Designing a minibinder against a FAS1-like dehydratase domain

A tryptophan is the most distinctive residue of this site, its broad ring carried on a helix near a beta strand. It belongs to our target, a FAS1-like dehydratase domain-containing protein from Chloroflexota.

Target sequence, possibly one domain of the protein: MFDKDKLGHSFPPFQFELERTKIRELALAIGDSNPIYQSLEAAQAAGYSDIPLFPTAPTILSFWGNTQLWEQLKSVGINVLRILHGEEEYSYLAPINAGDILTGTTTIIDGKTRHSKDGSSMDIITTETRYTNQHQQTVLSAKTMFVVREDAPQQ

Starting minibinder, 66 residues: MTIEEVEKKAKELAKEVFPDVKTEEEYRQAMLYVALEFLKDYNEVIEAQIKNKPKSFRFPFFLGIN

The predicted pose of the binder on its target:
Amino acid sequence: MFDKDKLGHSFPPFQFELERTKIRELALAIGDSNPIYQSLEAAQAAGYSDIPLFPTAPTILSFWGNTQLWEQLKSVGINVLRILHGEEEYSYLAPINAGDILTGTTTIIDGKTRHSKDGSSMDIITTETRYTNQHQQTVLSAKTMFVVREDAPQQ
Amino acid sequence: MTIEEVEKKAKELAKEVFPDVKTEEEYRQAMLYVALEFLKDYNEVIEAQIKNKPKSFRFPFFLGIN
């Protein structure tokens, strides 16, 4: 069951640099052939200062930039083998391009338990990862709502 | 491809992948794999919606088993 004392818990920040080749490789991995992710010239012709981050990249940024993610979730009592990913919300607050150095800080911002008729339960947990760039600007808020399924208790 | 078809495809892939997962590292890799397949279709749909200025968007998807 979700531990209500973990509301507001912030994990240690993680940091990574957005490199052009990394953005290119991730865009290729998701099958996005848009030339703005492949060449500086195409990105600049489209009005970007450098190769931009693709819109859905926050889904994988914590896997890419935070090698401690599972251990952090486990440290607050989350069974990572029972996670269902429910919903994500991304708020782009400033431009994010190749060459940026992003620092991410993840906070538990909501958590509750729902009970089913059969006595099973789900913890519904929302985290927010806020990313700041090398200029101390907040550039992205990535909220993830996920579900941790718990079996019905025995007597 | 419609949004509904993208979601259905991702759910079907998750149902094929996650039942064979036994370790935490396998779970992490399965989540990443399904996420990447899901994103192939969604990214093209939403790029025009957020072009030109920062904005929020939200989408449901499943990266685990029920």

All structures and binding outcomes here are computed, and none is measured. Each step mutates the best design so far, which we call the template. Residues belong to the binder unless marked as the target's.

Step 1. Tyr27 to Met and Arg28 to Lys change helix 2. Neither old residue has reliable contacts, because the starting design cannot be placed confidently on the target. The variant shows about the same predicted binding. Met27 rests on target Leu81 and Lys28 on target Trp70, but these contacts bring no clear gain, and the template stays.

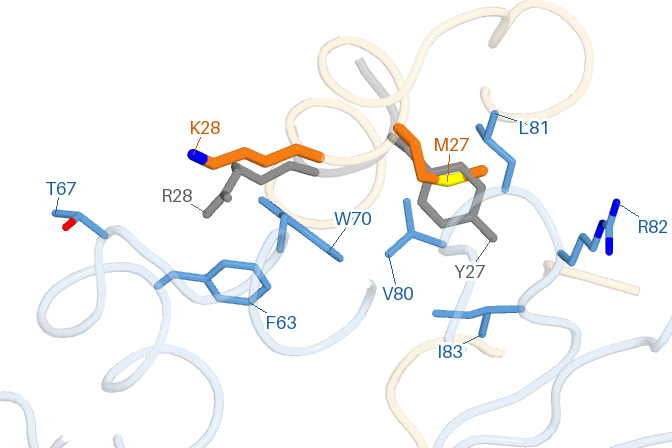
Tyr27 to Met and Arg28 to Lys near target Trp70 and Leu81, with old side chains gray, new ones orange and target residues blue. Dashes in these pictures mark polar contacts in a single prediction; the description keeps to bonds found in a majority of the models.

Step 2. We try Arg28 to Ser with Leu32 to Tyr, again in helix 2 and without known contacts. Predicted binding drops. The variant has no dependable placement either, so contacts cannot explain the loss.

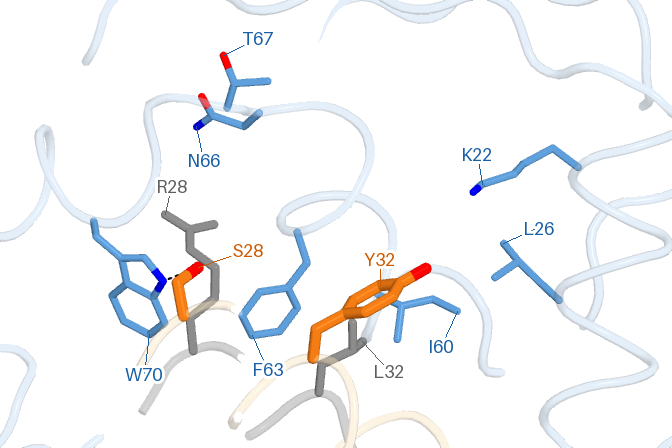
Arg28 to Ser and Leu32 to Tyr, with target Ile60, Phe63 and Trp70.

Step 3. Lys55 to Glu reverses the charge of a loop residue with no established partner. Modelled binding comes out about equal to the template's. Glu55 forms a backbone hydrogen bond with target Tyr92, a kind of bond that needs no particular side chain. The mutation is not kept.

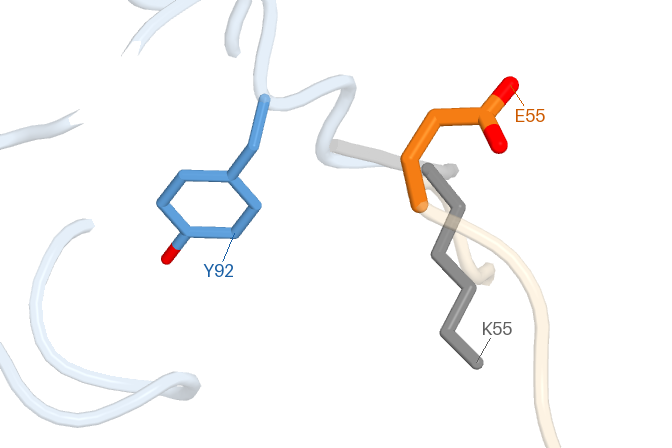
Lys55 to Glu beside target Tyr92.

Step 4. Tyr27 to Met in helix 2 is paired with Phe61 to Leu in a loop, both still without defined contacts. The model reports improved binding, and this becomes the template. Met27 lies against target Trp70 and Leu81. Leu61 touches target Thr59 and Glu88, and its backbone bonds to that of target Gly86. Slimmer hydrophobic side chains may fit better than the rings, though neither mutation is tested alone.

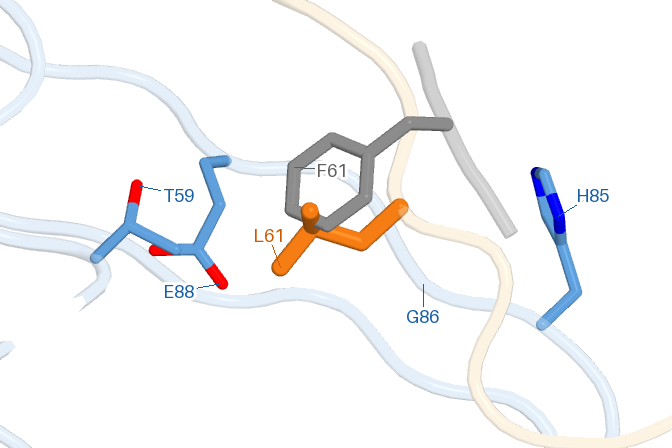
Phe61 to Leu among target Thr59, His85, Gly86 and Glu88.

Step 5. Glu24 to Tyr replaces a helix 2 residue that contacts target Trp70, Val80 and Leu81 and forms a salt bridge with target Lys74, despite the like charge of target Glu71 nearby. The mutation is predicted to reduce affinity. The binder's placement becomes uncertain again, suggesting that the salt bridge helps to anchor it or that the ring is too bulky.

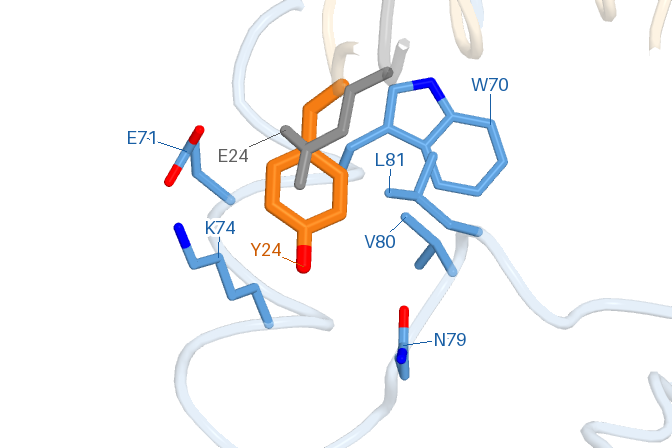
Glu24 to Tyr near target Trp70, Glu71 and Lys74.

Step 6. Ile50 to Met in helix 2 comes with Phe57 to Leu in the binder's strand. Both old residues touch target Pro55, and Phe57 also meets target Tyr90 and Tyr92. The variant shows far better predicted binding and becomes the template. Met50 reaches both Pro55 and Tyr92 of the target, while Leu57 keeps a backbone bond to target Tyr90 and the contact with Tyr92. Glu47 loses its contacts with target Tyr37 and Pro55 and leaves the vicinity of target Asp32. Better packing and less charge repulsion are both plausible, and the two mutations share the credit.

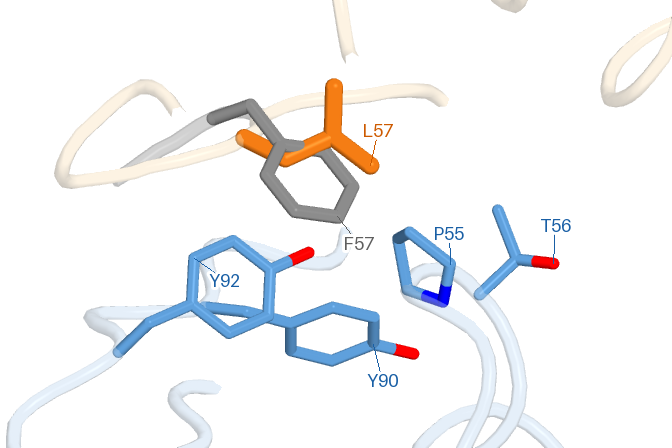
Phe57 to Leu with target Pro55, Tyr90 and Tyr92.

Step 7. We try Asn43 to Ser in helix 2 with Leu63 to Ile in the terminal loop. Asn43 contacts target Ile30 and hydrogen-bonds to target Thr56, while Leu63 leans on target Ile83. Binding drops, according to the model. Ile63 retains its contact, but Ser43 only grazes its partners. The lost hydrogen bond is a possible cause, although this pair cannot establish it.

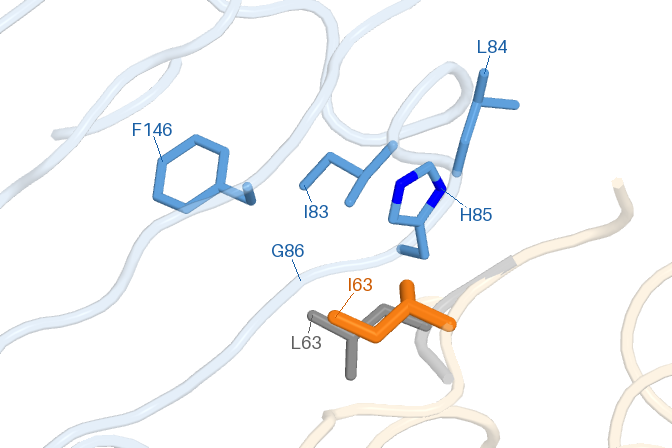
Leu63 to Ile near target Ile83, Leu84 and His85.

Step 8. Ile46 to Leu alters a helix 2 residue that just brushes target Thr56. Predicted binding comes out far weaker than the template's. Leu46 now presses on that threonine while Tyr42 loses contact with it, and Glu47 returns toward target Asp32, Tyr37 and Pro55. Moving the side chain's branch point may reseat the helix, gaining one contact at its neighbours' expense.

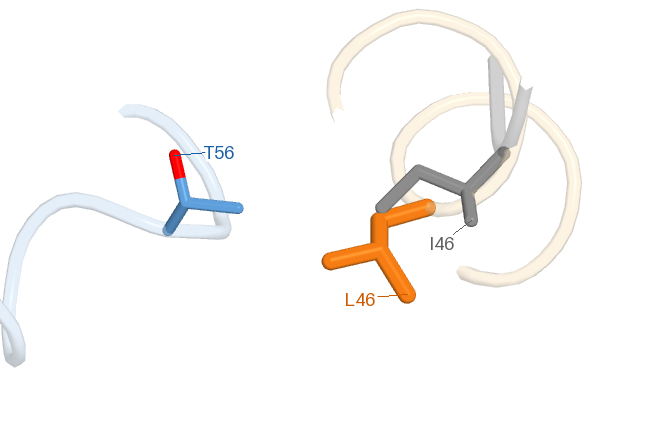
Ile46 to Leu beside target Thr56.

Step 9. Asn66 to Gln lengthens the C-terminal residue, which lightly touches target Leu84 and Arg149. The model reports improved binding, and the mutation joins the template. Gln66 touches the same residues just as lightly, but Leu63 gains a backbone hydrogen bond with target His85. The benefit may therefore be indirect, through better alignment of the tail with the target strand.

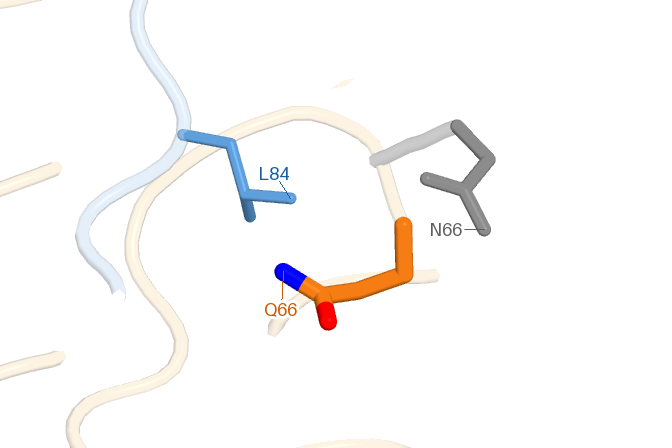
Asn66 to Gln near target Leu84, with the old binder laid onto the new pose.

Step 10. Gly64 to Ser adds a side chain where the terminal loop skims target Ile83 and Leu84. The prediction classes it as strongly affinity-reducing. Ser64 hydrogen-bonds to both residues, and Arg58 gains a salt bridge with target Glu89. However, Leu63 loses its bond to target His85, and Phe59 and Leu61 lose packing against target Glu88 and Thr59, respectively. Glycine probably permits a backbone shape that keeps these neighbours seated.

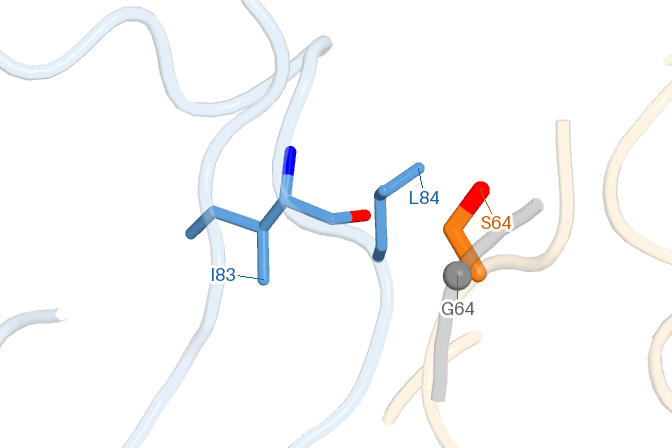
Gly64 to Ser with target Ile83 and Leu84.

Step 11. Leu63 to Ile now comes alone, in a template where Leu63 both packs against target His85 and bonds to its backbone. The variant shows much poorer predicted binding. Ile63 keeps the bond but loses the packing, while Asn43 exchanges its hydrogen bond to target Thr56 for contact with target Asp32. Isoleucine branches next to the backbone, which may suit this loop badly, consistent with step 7.

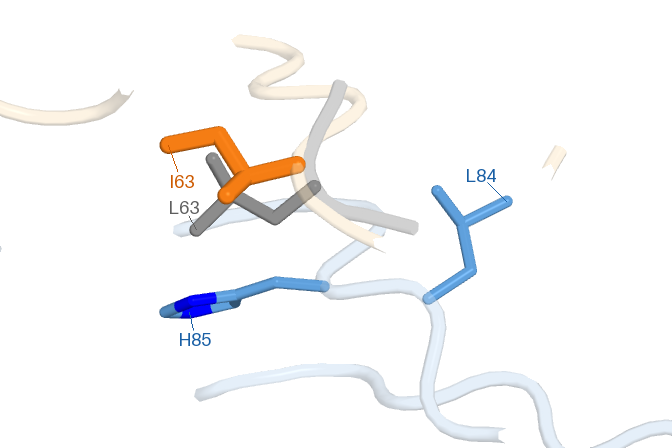
Leu63 to Ile beside target Leu84 and His85.

Step 12. We try Ile3 to Lys in helix 1, at a position with no lasting target contact. Computed binding drops. Lys3 also stays clear of the target, yet Tyr42 and Asn43 lose interactions with target Thr56, and Asn43 with target Ile30. New contacts from Ile46 and Arg58 do not compensate. Replacing a hydrophobic residue with a charge may disturb the binder's own fold.

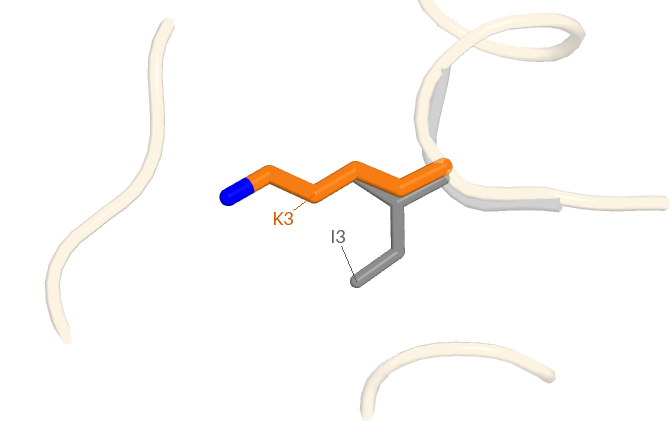
Ile3 to Lys, with no target residue close enough to draw.

Step 13. Asn43 to Ser, on its own, shortens the helix 2 residue that touches target Ile30 and hydrogen-bonds to target Thr56. Modelled binding comes out weaker than the template's. Ser43 hardly reaches either, and the tail shifts its backbone bonding from target His85 to target Leu84. Serine is polar but seems too short to replace the amide.

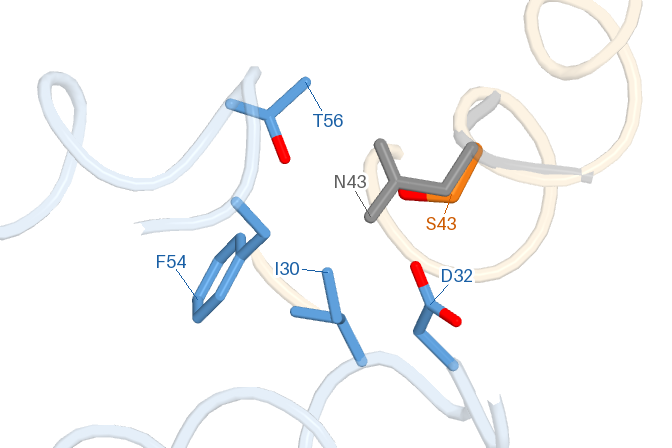
Asn43 to Ser near target Ile30, Asp32 and Thr56.

Step 14. Arg28 to Lys and Ile46 to Leu are combined in helix 2. Arg28 lies across target Phe63 and Trp70, and Ile46 grazes target Thr56. The model reports severely impaired binding. Lys28 keeps only the tryptophan, Leu46 meets target Pro55, and Glu47 again approaches target Asp32. Glu24 and Met27 lose their packing with target Trp70, as does Leu32 with target Ile60. Given step 8, Leu46 could account for the loss, leaving the role of Lys28 unresolved.

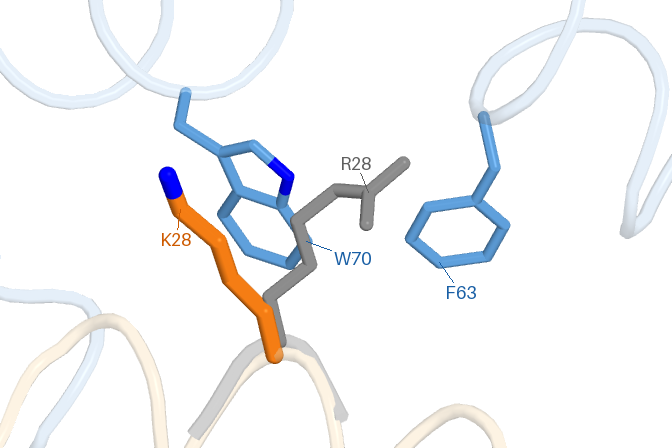
Arg28 to Lys with target Phe63 and Trp70.

Step 15. Ser56 to Thr and Phe59 to Arg change the strand. Ser56 skims target Tyr90, Ser91 and Tyr92, while Phe59 rests on target Glu88 and Tyr90. The pair is predicted to reduce affinity sharply. Thr56 contacts target Glu89, and Arg59 adds a salt bridge to target Glu88 and a hydrogen bond to target Thr59. But Leu61 loses that threonine, and Leu63 its bond to target His85. The new polar contacts may not repay the cost of burying a charge, though neither mutation is isolated.

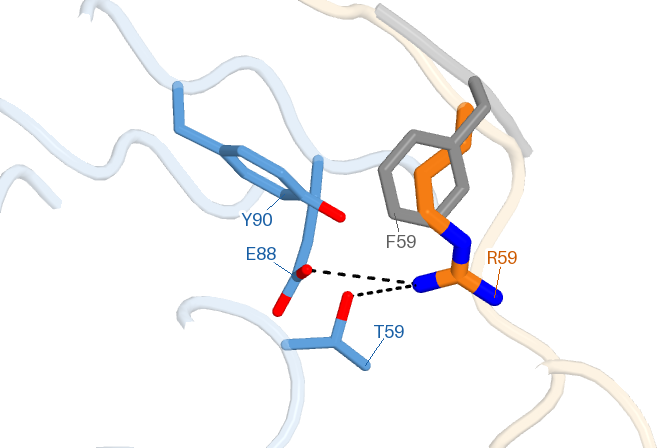
Phe59 to Arg among target Thr59, Glu88 and Tyr90.

Step 16. Ala35 to Glu enlarges a helix 2 residue in faint contact with target Thr59. The variant shows far poorer predicted binding. Glu35 reaches target Phe63 and His85, hydrogen-bonding to the histidine. These contacts do not explain the loss, but stripping water from a carboxylate in a tight space might.

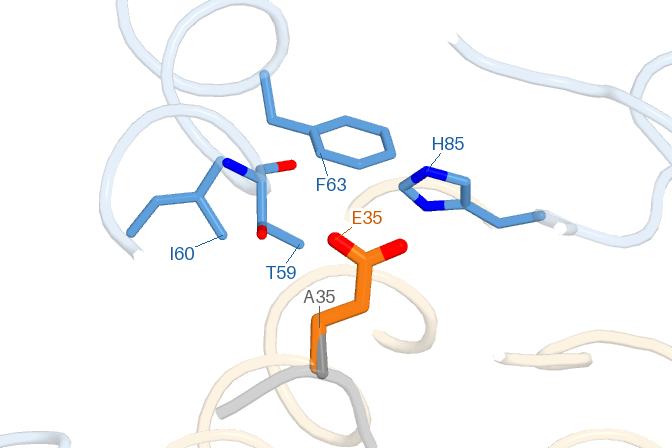
Ala35 to Glu near target Thr59, Phe63 and His85.

Step 17. We try Lys22 to Glu with Phe62 to Leu, at loop positions that only brush target Leu81 and His85, respectively. Predicted binding drops steeply. Both new residues remain marginal contacts, while Met27 gains target Ile83 and Asn43 loses target Ile30. Such small shifts leave the outcome unexplained.

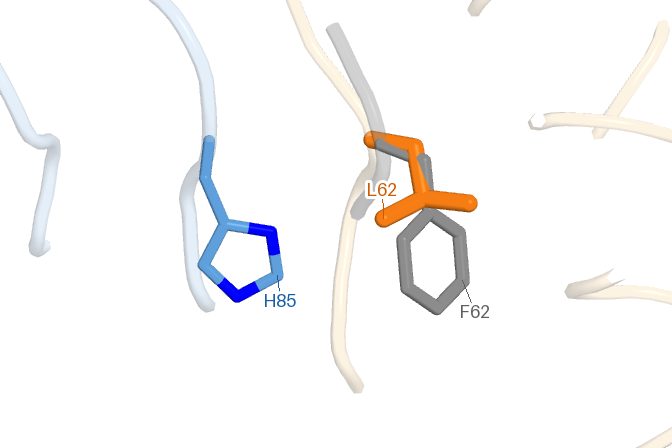
Phe62 to Leu beside target His85.

Step 18. Lys53 to Gly removes a loop side chain that grazes target Tyr48. Computed binding comes out far weaker than the template's. Gly53 has no stable partner, Glu47 nears target Asp32, and Glu24 and Leu32 lose packing with target Trp70 and Ile60, respectively. A looser loop may hold helix 2 and the strand less firmly in register.

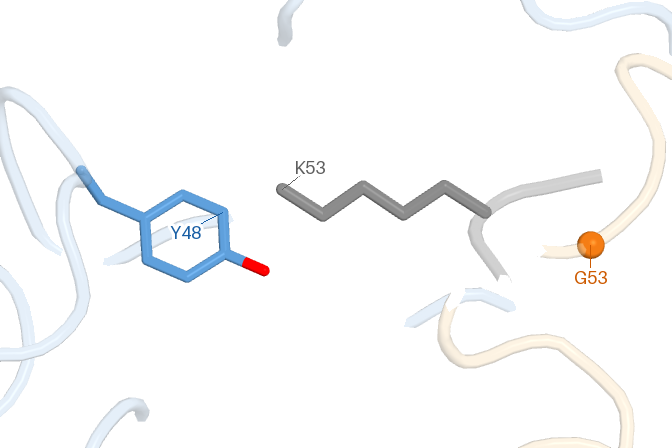
Lys53 to Gly near target Tyr48.

The best design is the template from step 9, predicted to bind far better than the start and with a confidently modelled interface. It carries Tyr27 to Met, Ile50 to Met, Phe57 to Leu, Phe61 to Leu and Asn66 to Gln.

Final sequence: MTIEEVEKKAKELAKEVFPDVKTEEEMRQAMLYVALEFLKDYNEVIEAQMKNKPKSLRFPLFLGIQ

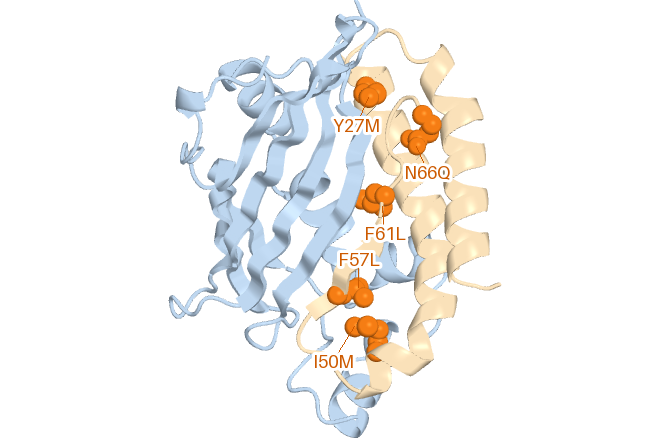
The final complex, with the target pale blue, the binder pale orange and side chains that differ from the start as orange spheres.

The predictions favor a binder that holds this target with a helix and a strand. On helix 2, they favor an acid at 24 facing target Lys74, and long, flexible side chains at 27, 28 and 31 around target Trp70. Leucines at 32, 36 and 39 cover target Ile60 and Ile30, an amide at 43 reaches target Thr56, and methionine at 50 spans target Pro55 and Tyr92.

Along the strand and its flanking loops, positions 55, 57, 59, 61 and 63 make backbone bonds to the target strand from Tyr92 to His85. The favored side chains are leucine at 57, 61 and 63 and phenylalanine at 59, followed by glycine at 64 and glutamine at 66.

The predictions disfavor tyrosine at 24, glutamate at 35, serine at 43 or 64, and swapping leucine and isoleucine at 46 or 63. Ile3 and Lys53 are worth keeping despite little or no target contact, and several large losses coincide with Glu47 approaching target Asp32. In this series, added hydrogen bonds and salt bridges do not make up for disturbed packing and backbone pairing.